Researcher: The target is guanylate kinase from Pasteurellaceae, possibly just one domain of it: MKTIFILPPSREELKKRLVGRGQDSEETIAKRMAEAKSEISHYSEFDYVIVNDDFQQALSELKAILTAERLKLASQEIRHKALIEQLLAK

The starting binder is a 93-residue minibinder: QPLIDDETLEAALKAFMPVFPDLPFPVKISDNLLMLQGSFFDGDDDVYITLIVEVDDDGDPLYSAYLERNGEPTGEAVIDASLEEVLDRALNQ

This is the structural model for those sequences.
Amino acid sequence: MKTIFILPPSREELKKRLVGRGQDSEETIAKRMAEAKSEISHYSEFDYVIVNDDFQQALSELKAILTAERLKLASQEIRHKALIEQLLAK
Amino acid sequence: QPLIDDETLEAALKAFMPVFPDLPFPVKISDNLLMLQGSFFDGDDDVYITLIVEVDDDGDPLYSAYLERNGEPTGEAVIDASLEEVLDRALNQ
């Protein structure tokens, strides 16, 4: 199991998106920004970080991580057991 | 064991983005499991939604979703439904 933290592209974009849902007070928006910052402060606990600036780029990066994880020896040994046994047969 | 394919991954992210387009969110992955978790505010409530994507023995995606409000589950996980349906039903619990 690997963990990936997906970040907004800037503080300004994060705030814009938090404001854009309605008519919340500045106090409510400030509280939401502080809570988001608290969540972001845990970024170093994750195995990977992706910045979601462009959806297709972020999707491509997530696919790359998944592909790399699937290529690990432990996974590939199981997936290709029959081939490996065939190649090692006398 | 079938793996989550690229089309399923893309569909899951596209469906989840309208729920959480702009907030940071954790993703957990393995060969056959994808877990997306995000949060948003509903008035004063702190809401967390979790989408779980798995594959069955035939390689078909299985979706489940659940919602927590202020740290408490709002109901049972929604399962055995389409991607949009599990998200919609979980969000309305």
């Amino acid at each position: 199991m690997k963990t990936i933290f997906i970040l907004p592209p800037s503080r300004e974009e994060l705030k814009k998106r938090l404001v854009g849902r309605g008519q919340d007070s500045e106090e409510t928006i400030a509280k939401r920004m502080a809570e988001a910052k608290s969540e972001i402060s845990h970024y170093s606990e994750f195995d990977y970080v992706i910045v979601n600036d462009d959806f297709q780029q972020a999707l491509s990066e997530l696919k790359a991580i998944l592909t790399a994880e699937r290529l690990k020896l432990a996974s590939q040994e199981i997936r290709h057991k029959a081939l490996i046994e065939q190649l090692l047969a006398k | 064991q079938p793996l989550i394919d690229d089309e399923t991954l893309e569909a899951a992210l596209k469906a989840f983005m309208p729920v959480f387009p702009d907030l940071p969110f954790p993703v957990k992955i393995s060969d056959n499991l994808l877990m997306l978790q995000g949060s948003f505010f509903d008035g004063d409530d702190d809401v967390y939604i979790t989408l779980i994507v798995e594959v069955d023995d035939d390689g078909d995606p299985l979706y489940s979703a659940y919602l927590e409000r202020n740290g408490e589950p709002t109901g049972e996980a929604v399962i055995d439904a389409s991607l949009e349906e599990v998200l919609d039903r979980a969000l309305n619990q």

Where do they meet?

Modeller: The binder's first strand pairs with the target's strand at K2, I4 and I6, while its first helix lies against the target's F55, L59, L62 and K63. Binder loops reach the target's R17 and R70. Every structure and binding outcome here is a computed prediction, not a measurement. Each candidate is compared with the reference, the best design so far.

Researcher: Would the binder edits I29M and M35I help or hurt the interaction?

Modeller: Help, by prediction, so this becomes the reference. M29 keeps isoleucine's backbone bond to the target's K2 and its nonpolar contacts with I4, I65 and L66. Position 35 has no steady target contact either way. Elsewhere, binder D31 gains a salt bridge to R70, but neither edit can be credited alone.

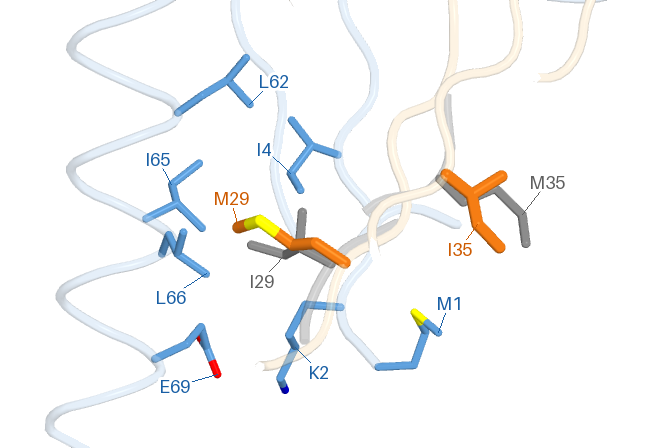
I29M and M35I near the target's I4, I65 and L66, with old side chains gray, new ones orange and target residues blue. Here and below, any dashes link polar atoms that lie close in one sampled model; the description keeps to bonds found in a majority of the models.

Researcher: Would M29Y with D31E outcompete the reference?

Modeller: No, it is expected to lose. Tyrosine hydrogen-bonds to the target's R70 but gives up I4 and I65. E31 reaches S75 and keeps the R79 salt bridge, yet loses both links to R70. The new polar contacts apparently don't repay those losses.

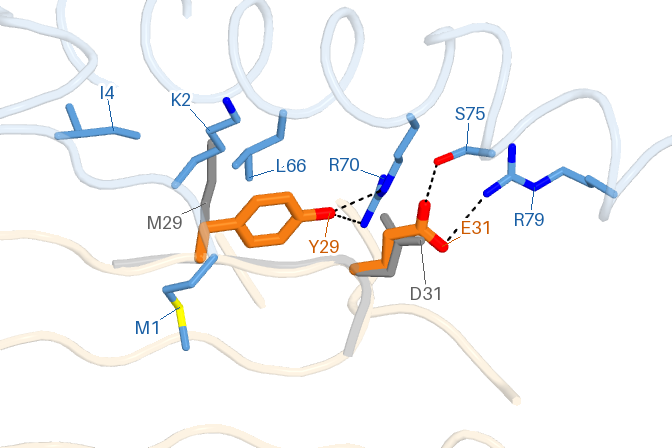
M29Y and D31E with the target's I4, L66, R70, S75 and R79.

Researcher: Should V27K with Y48F be considered a gain-of-binding variant?

Modeller: No, the predicted loss is large, and the binder has no reliable placement. V27 sat against the target's I4 and I6, and Y48 hydrogen-bonded to its E39. Burying a charge among isoleucines is probably costly, though the missing hydroxyl may matter too.

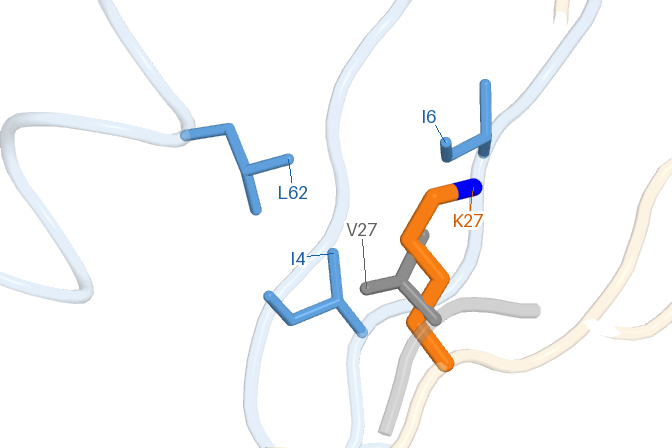
V27K beside the target's I4, I6 and L62.

Researcher: Assume L3R is introduced. Is binding predicted to drop?

Modeller: No, it's predicted to rise, and R3 is carried forward. Leucine touched the target's R70, while arginine lies against both R70 and R79. Arginines can stack, but like charges are now close and binder D31 loses its R79 salt bridge, so the contacts don't readily explain the gain.

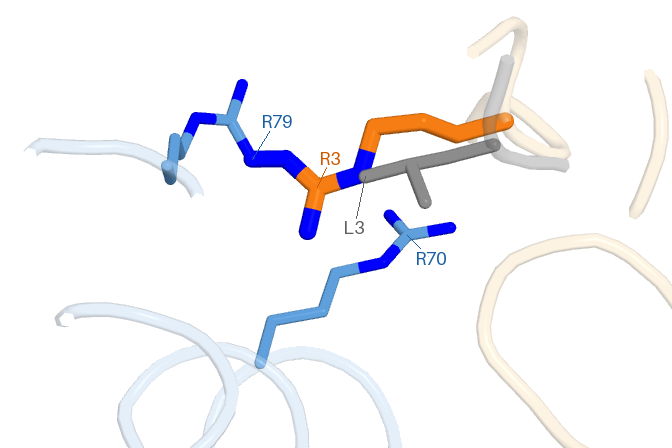
L3R beside the target's R70 and R79.

Researcher: Do E10M, L23Q and P24Y together help or hurt?

Modeller: They are predicted to hurt. Position 10 still touches the target's L59. Q23 trades contact with L18 for a hydrogen bond to N52, and Y24 leaves P8 while reaching L14, A36 and E39. Binder L9 also loses the target's L62. The cost can't be assigned to one edit.

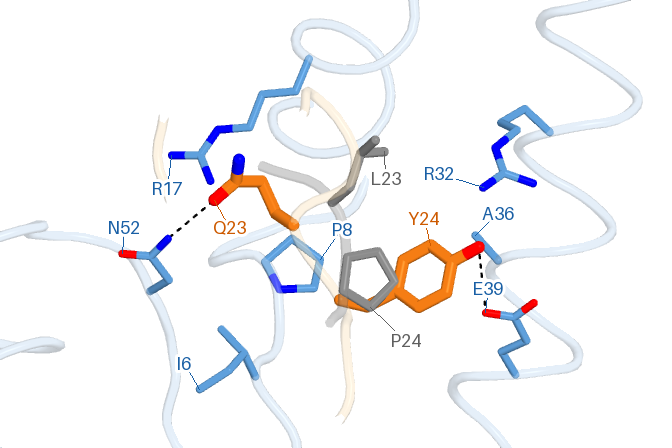
P24Y and L23Q among the target's P8, R17, A36, E39 and N52.

Researcher: Would P21E with D60N outcompete the reference?

Modeller: Plausibly not; the predictions are evenly matched, so the reference stays. E21 forms a salt bridge with the target's R17 but loses proline's backbone bond to N52, perhaps an even trade. Position 60 stays clear of the target.

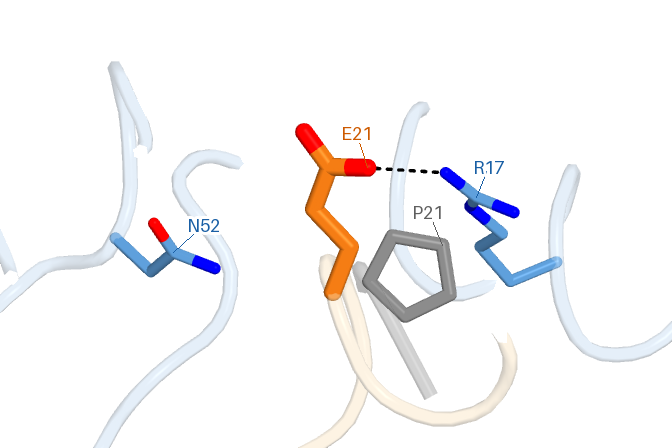
P21E near the target's R17 and N52.

Researcher: Does R3L with L33G gain binding?

Modeller: No, modelled binding falls sharply. L3 undoes the earlier gain and no longer reaches the target's R79, while G33 loses leucine's contact with M1. Glycine may also loosen the binder's second strand, which could account for the size of the drop.

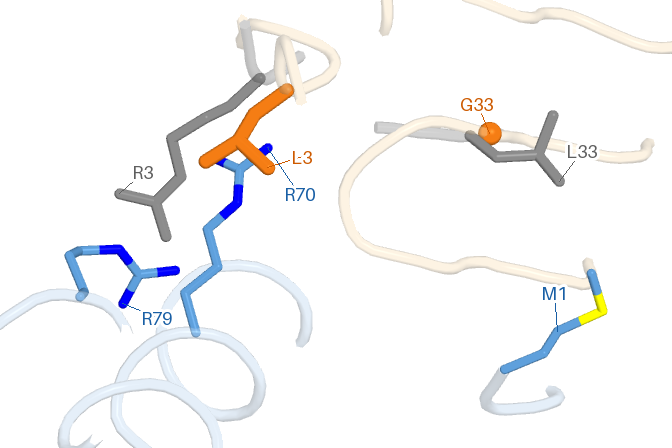
R3L and L33G with the target's M1, R70 and R79.

Researcher: Assume P24H, P26T and F41Y are introduced. Does predicted binding drop?

Modeller: No, it rises, and all three enter the reference. H24 keeps proline's contacts with the target's F5, P8 and I40, adds A36 and hydrogen-bonds to E39. T26 retains F5 and F46. Y41 loses L18 but hydrogen-bonds to E35. Offering donors to these glutamates plausibly helps, though no edit is isolated.

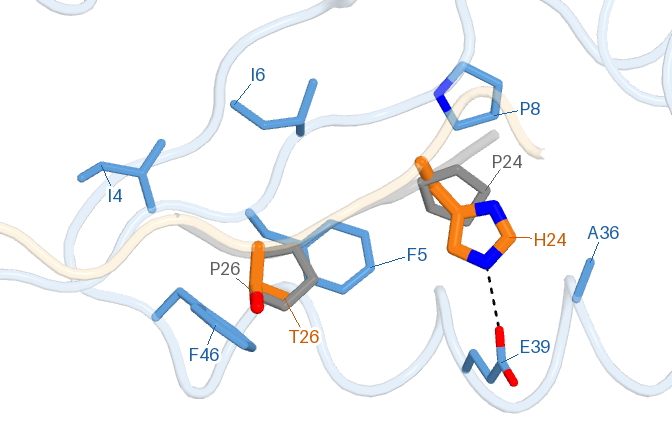
P24H and P26T near the target's F5, P8, E39 and F46.

Researcher: Would I4L and L23M help or hurt?

Modeller: Neither, really, in the prediction, so they are dropped. Binder position 4 bonds to the target's R70 through its backbone, which leucine also supplies. M23 repeats leucine's contacts with P8, P9, E13, R17 and N52.

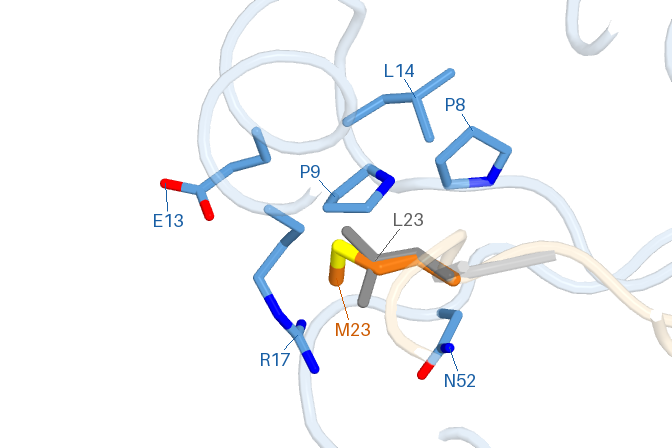
L23M among the target's P8, P9, E13, R17 and N52.

Researcher: Could D6F with P21E beat the reference?

Modeller: Yes, it is expected to, and both edits stay. Aspartate touched only the target's K63, whereas phenylalanine also covers nonpolar L66. E21 keeps a backbone bond to R17 and adds a salt bridge. P21E was part of an even result earlier, which hints that F6 matters more, but the background has changed.

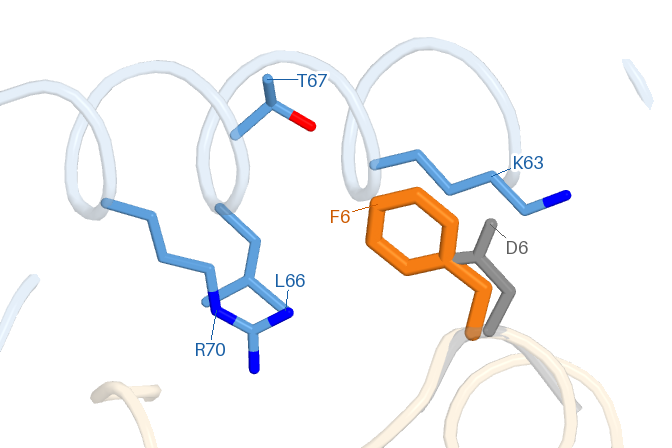
D6F beside the target's K63 and L66.

Researcher: Is K14L with V27S a gain-of-binding variant?

Modeller: No, it is computed to lose binding. Position 14 touches the target's F55 either way. S27 keeps the backbone bond to I4 but loses valine's contacts with I6 and L62. A small polar side chain probably leaves that greasy patch underfilled.

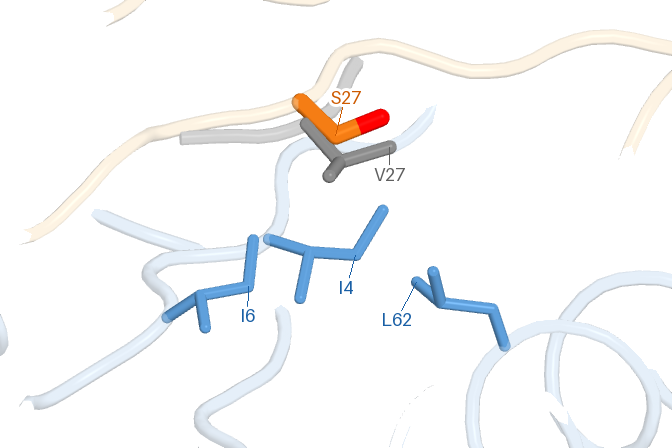
V27S facing the target's I4, I6 and L62.

Researcher: Suppose M17Y, T26L and V27F go in. Is binding predicted to fall?

Modeller: Yes, it is. Y17 adds a hydrogen bond to the target's N52, but L26 loses F5 and F27 loses I6. Both replace beta-branched residues, which suit strands, so the paired strands may fit less well.

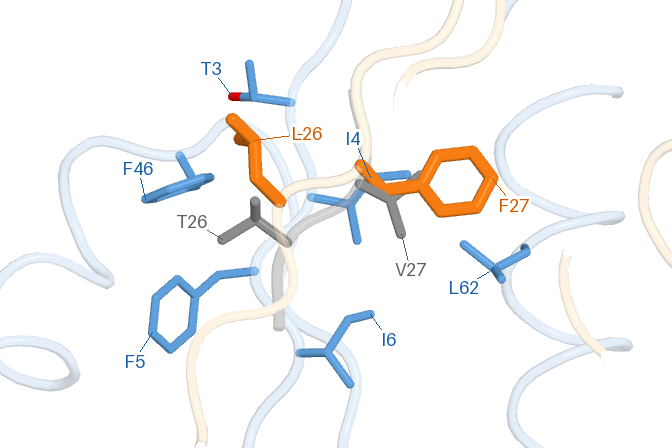
V27F and T26L along the target's I4, F5, I6, F46 and L62.

Researcher: Does L13T help or hurt?

Modeller: Neither; predicted binding is about the same, and the reference stands. Threonine keeps the target's F55 and L59 but loses L62. A new salt bridge from binder E10 to the target's K63 may compensate.

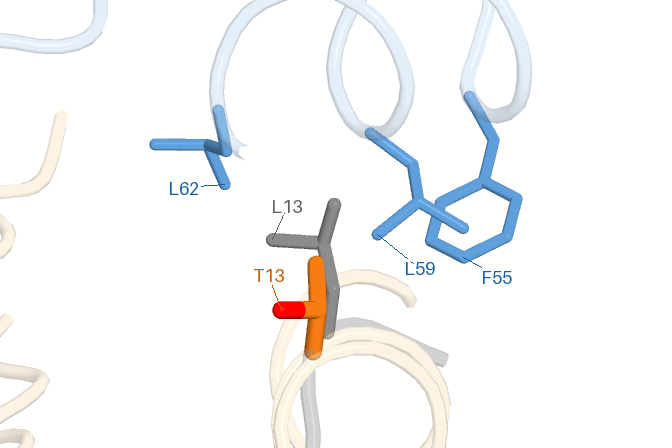
L13T against the target's F55, L59 and L62.

Researcher: Would L23K outcompete the reference?

Modeller: Plausibly not; they look level in the prediction, so L23 stays. Lysine still lies along the target's R17 and adds L18. Its long carbon chain can probably stand in for leucine in this loop.

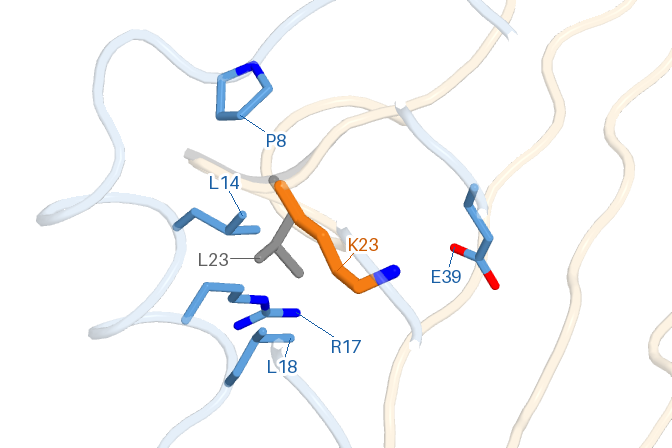
L23K near the target's R17 and L18.

Researcher: Should L13V with Y41K count as gaining binding?

Modeller: No, the prediction is a loss. V13 lets go of the target's L59. K41 only grazes E35, abandoning tyrosine's hydrogen bond and its contacts with L18 and R32. Since a smaller residue was tolerated at 13, I suspect the missing ring at 41.

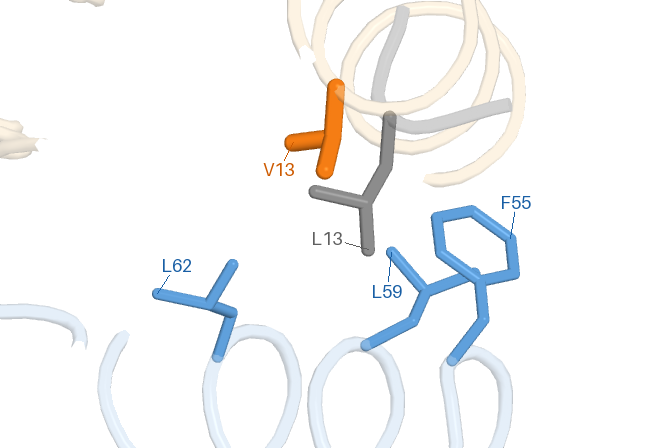
L13V facing the target's F55, L59 and L62.

Researcher: Assume L13F and V27I are introduced. Is binding predicted to drop?

Modeller: No, it's predicted to rise, and both are kept. F13 retains the target's F55, L59 and L62 and adds A58. I27 preserves valine's contacts with I4, I6 and L62 while adding a carbon. Both may fill the nonpolar surface better, though their shares are unknown.

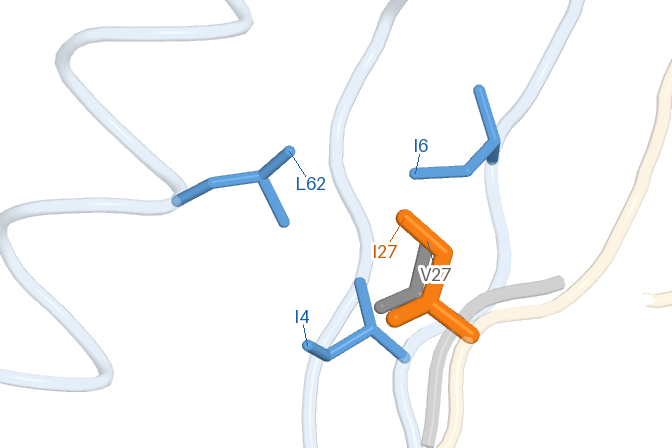
V27I against the target's I4, I6 and L62.

Researcher: Which design is best overall?

Modeller: That last candidate, predicted to bind far better than the start, with a confidently modelled interface. It carries L3R, D6F, L13F, P21E, P24H, P26T, V27I, I29M, M35I and F41Y: QPRIDFETLEAAFKAFMPVFEDLHFTIKMSDNLLILQGSFYDGDDDVYITLIVEVDDDGDPLYSAYLERNGEPTGEAVIDASLEEVLDRALNQ

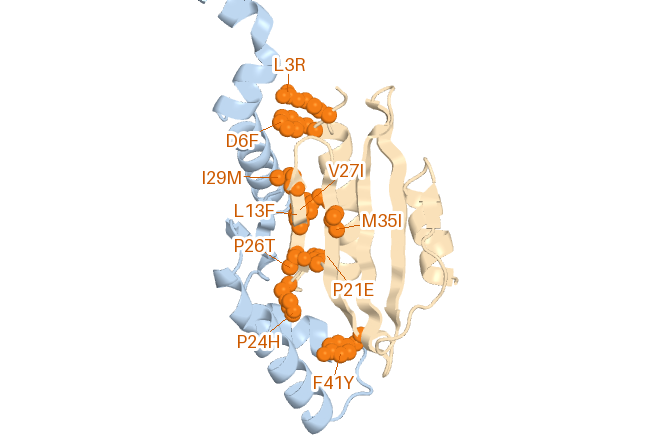
The final complex, with the target pale blue, the binder pale orange and side chains that differ from the start as orange spheres.

Researcher: What does this target want from a binder?

Modeller: The predictions favor a strand whose positions 25, 27 and 29 pair with the target's I6, I4 and K2, with a branched aliphatic side chain at 27 and methionine at 29. They favor phenylalanines at binder positions 6 and 13 over the target's nonpolar helix face, and rings at 24 and 41 that hydrogen-bond to its E39 and E35. Near the target's R70, they favor the binder's R3 and D31. Position 23 is fairly forgiving.

The candidates predicted to bind worse suggest avoiding charged, small polar or aromatic residues at 27, tyrosine at 29, glycine at 33 and lysine at 41. Each came with other edits, so those warnings are inferences.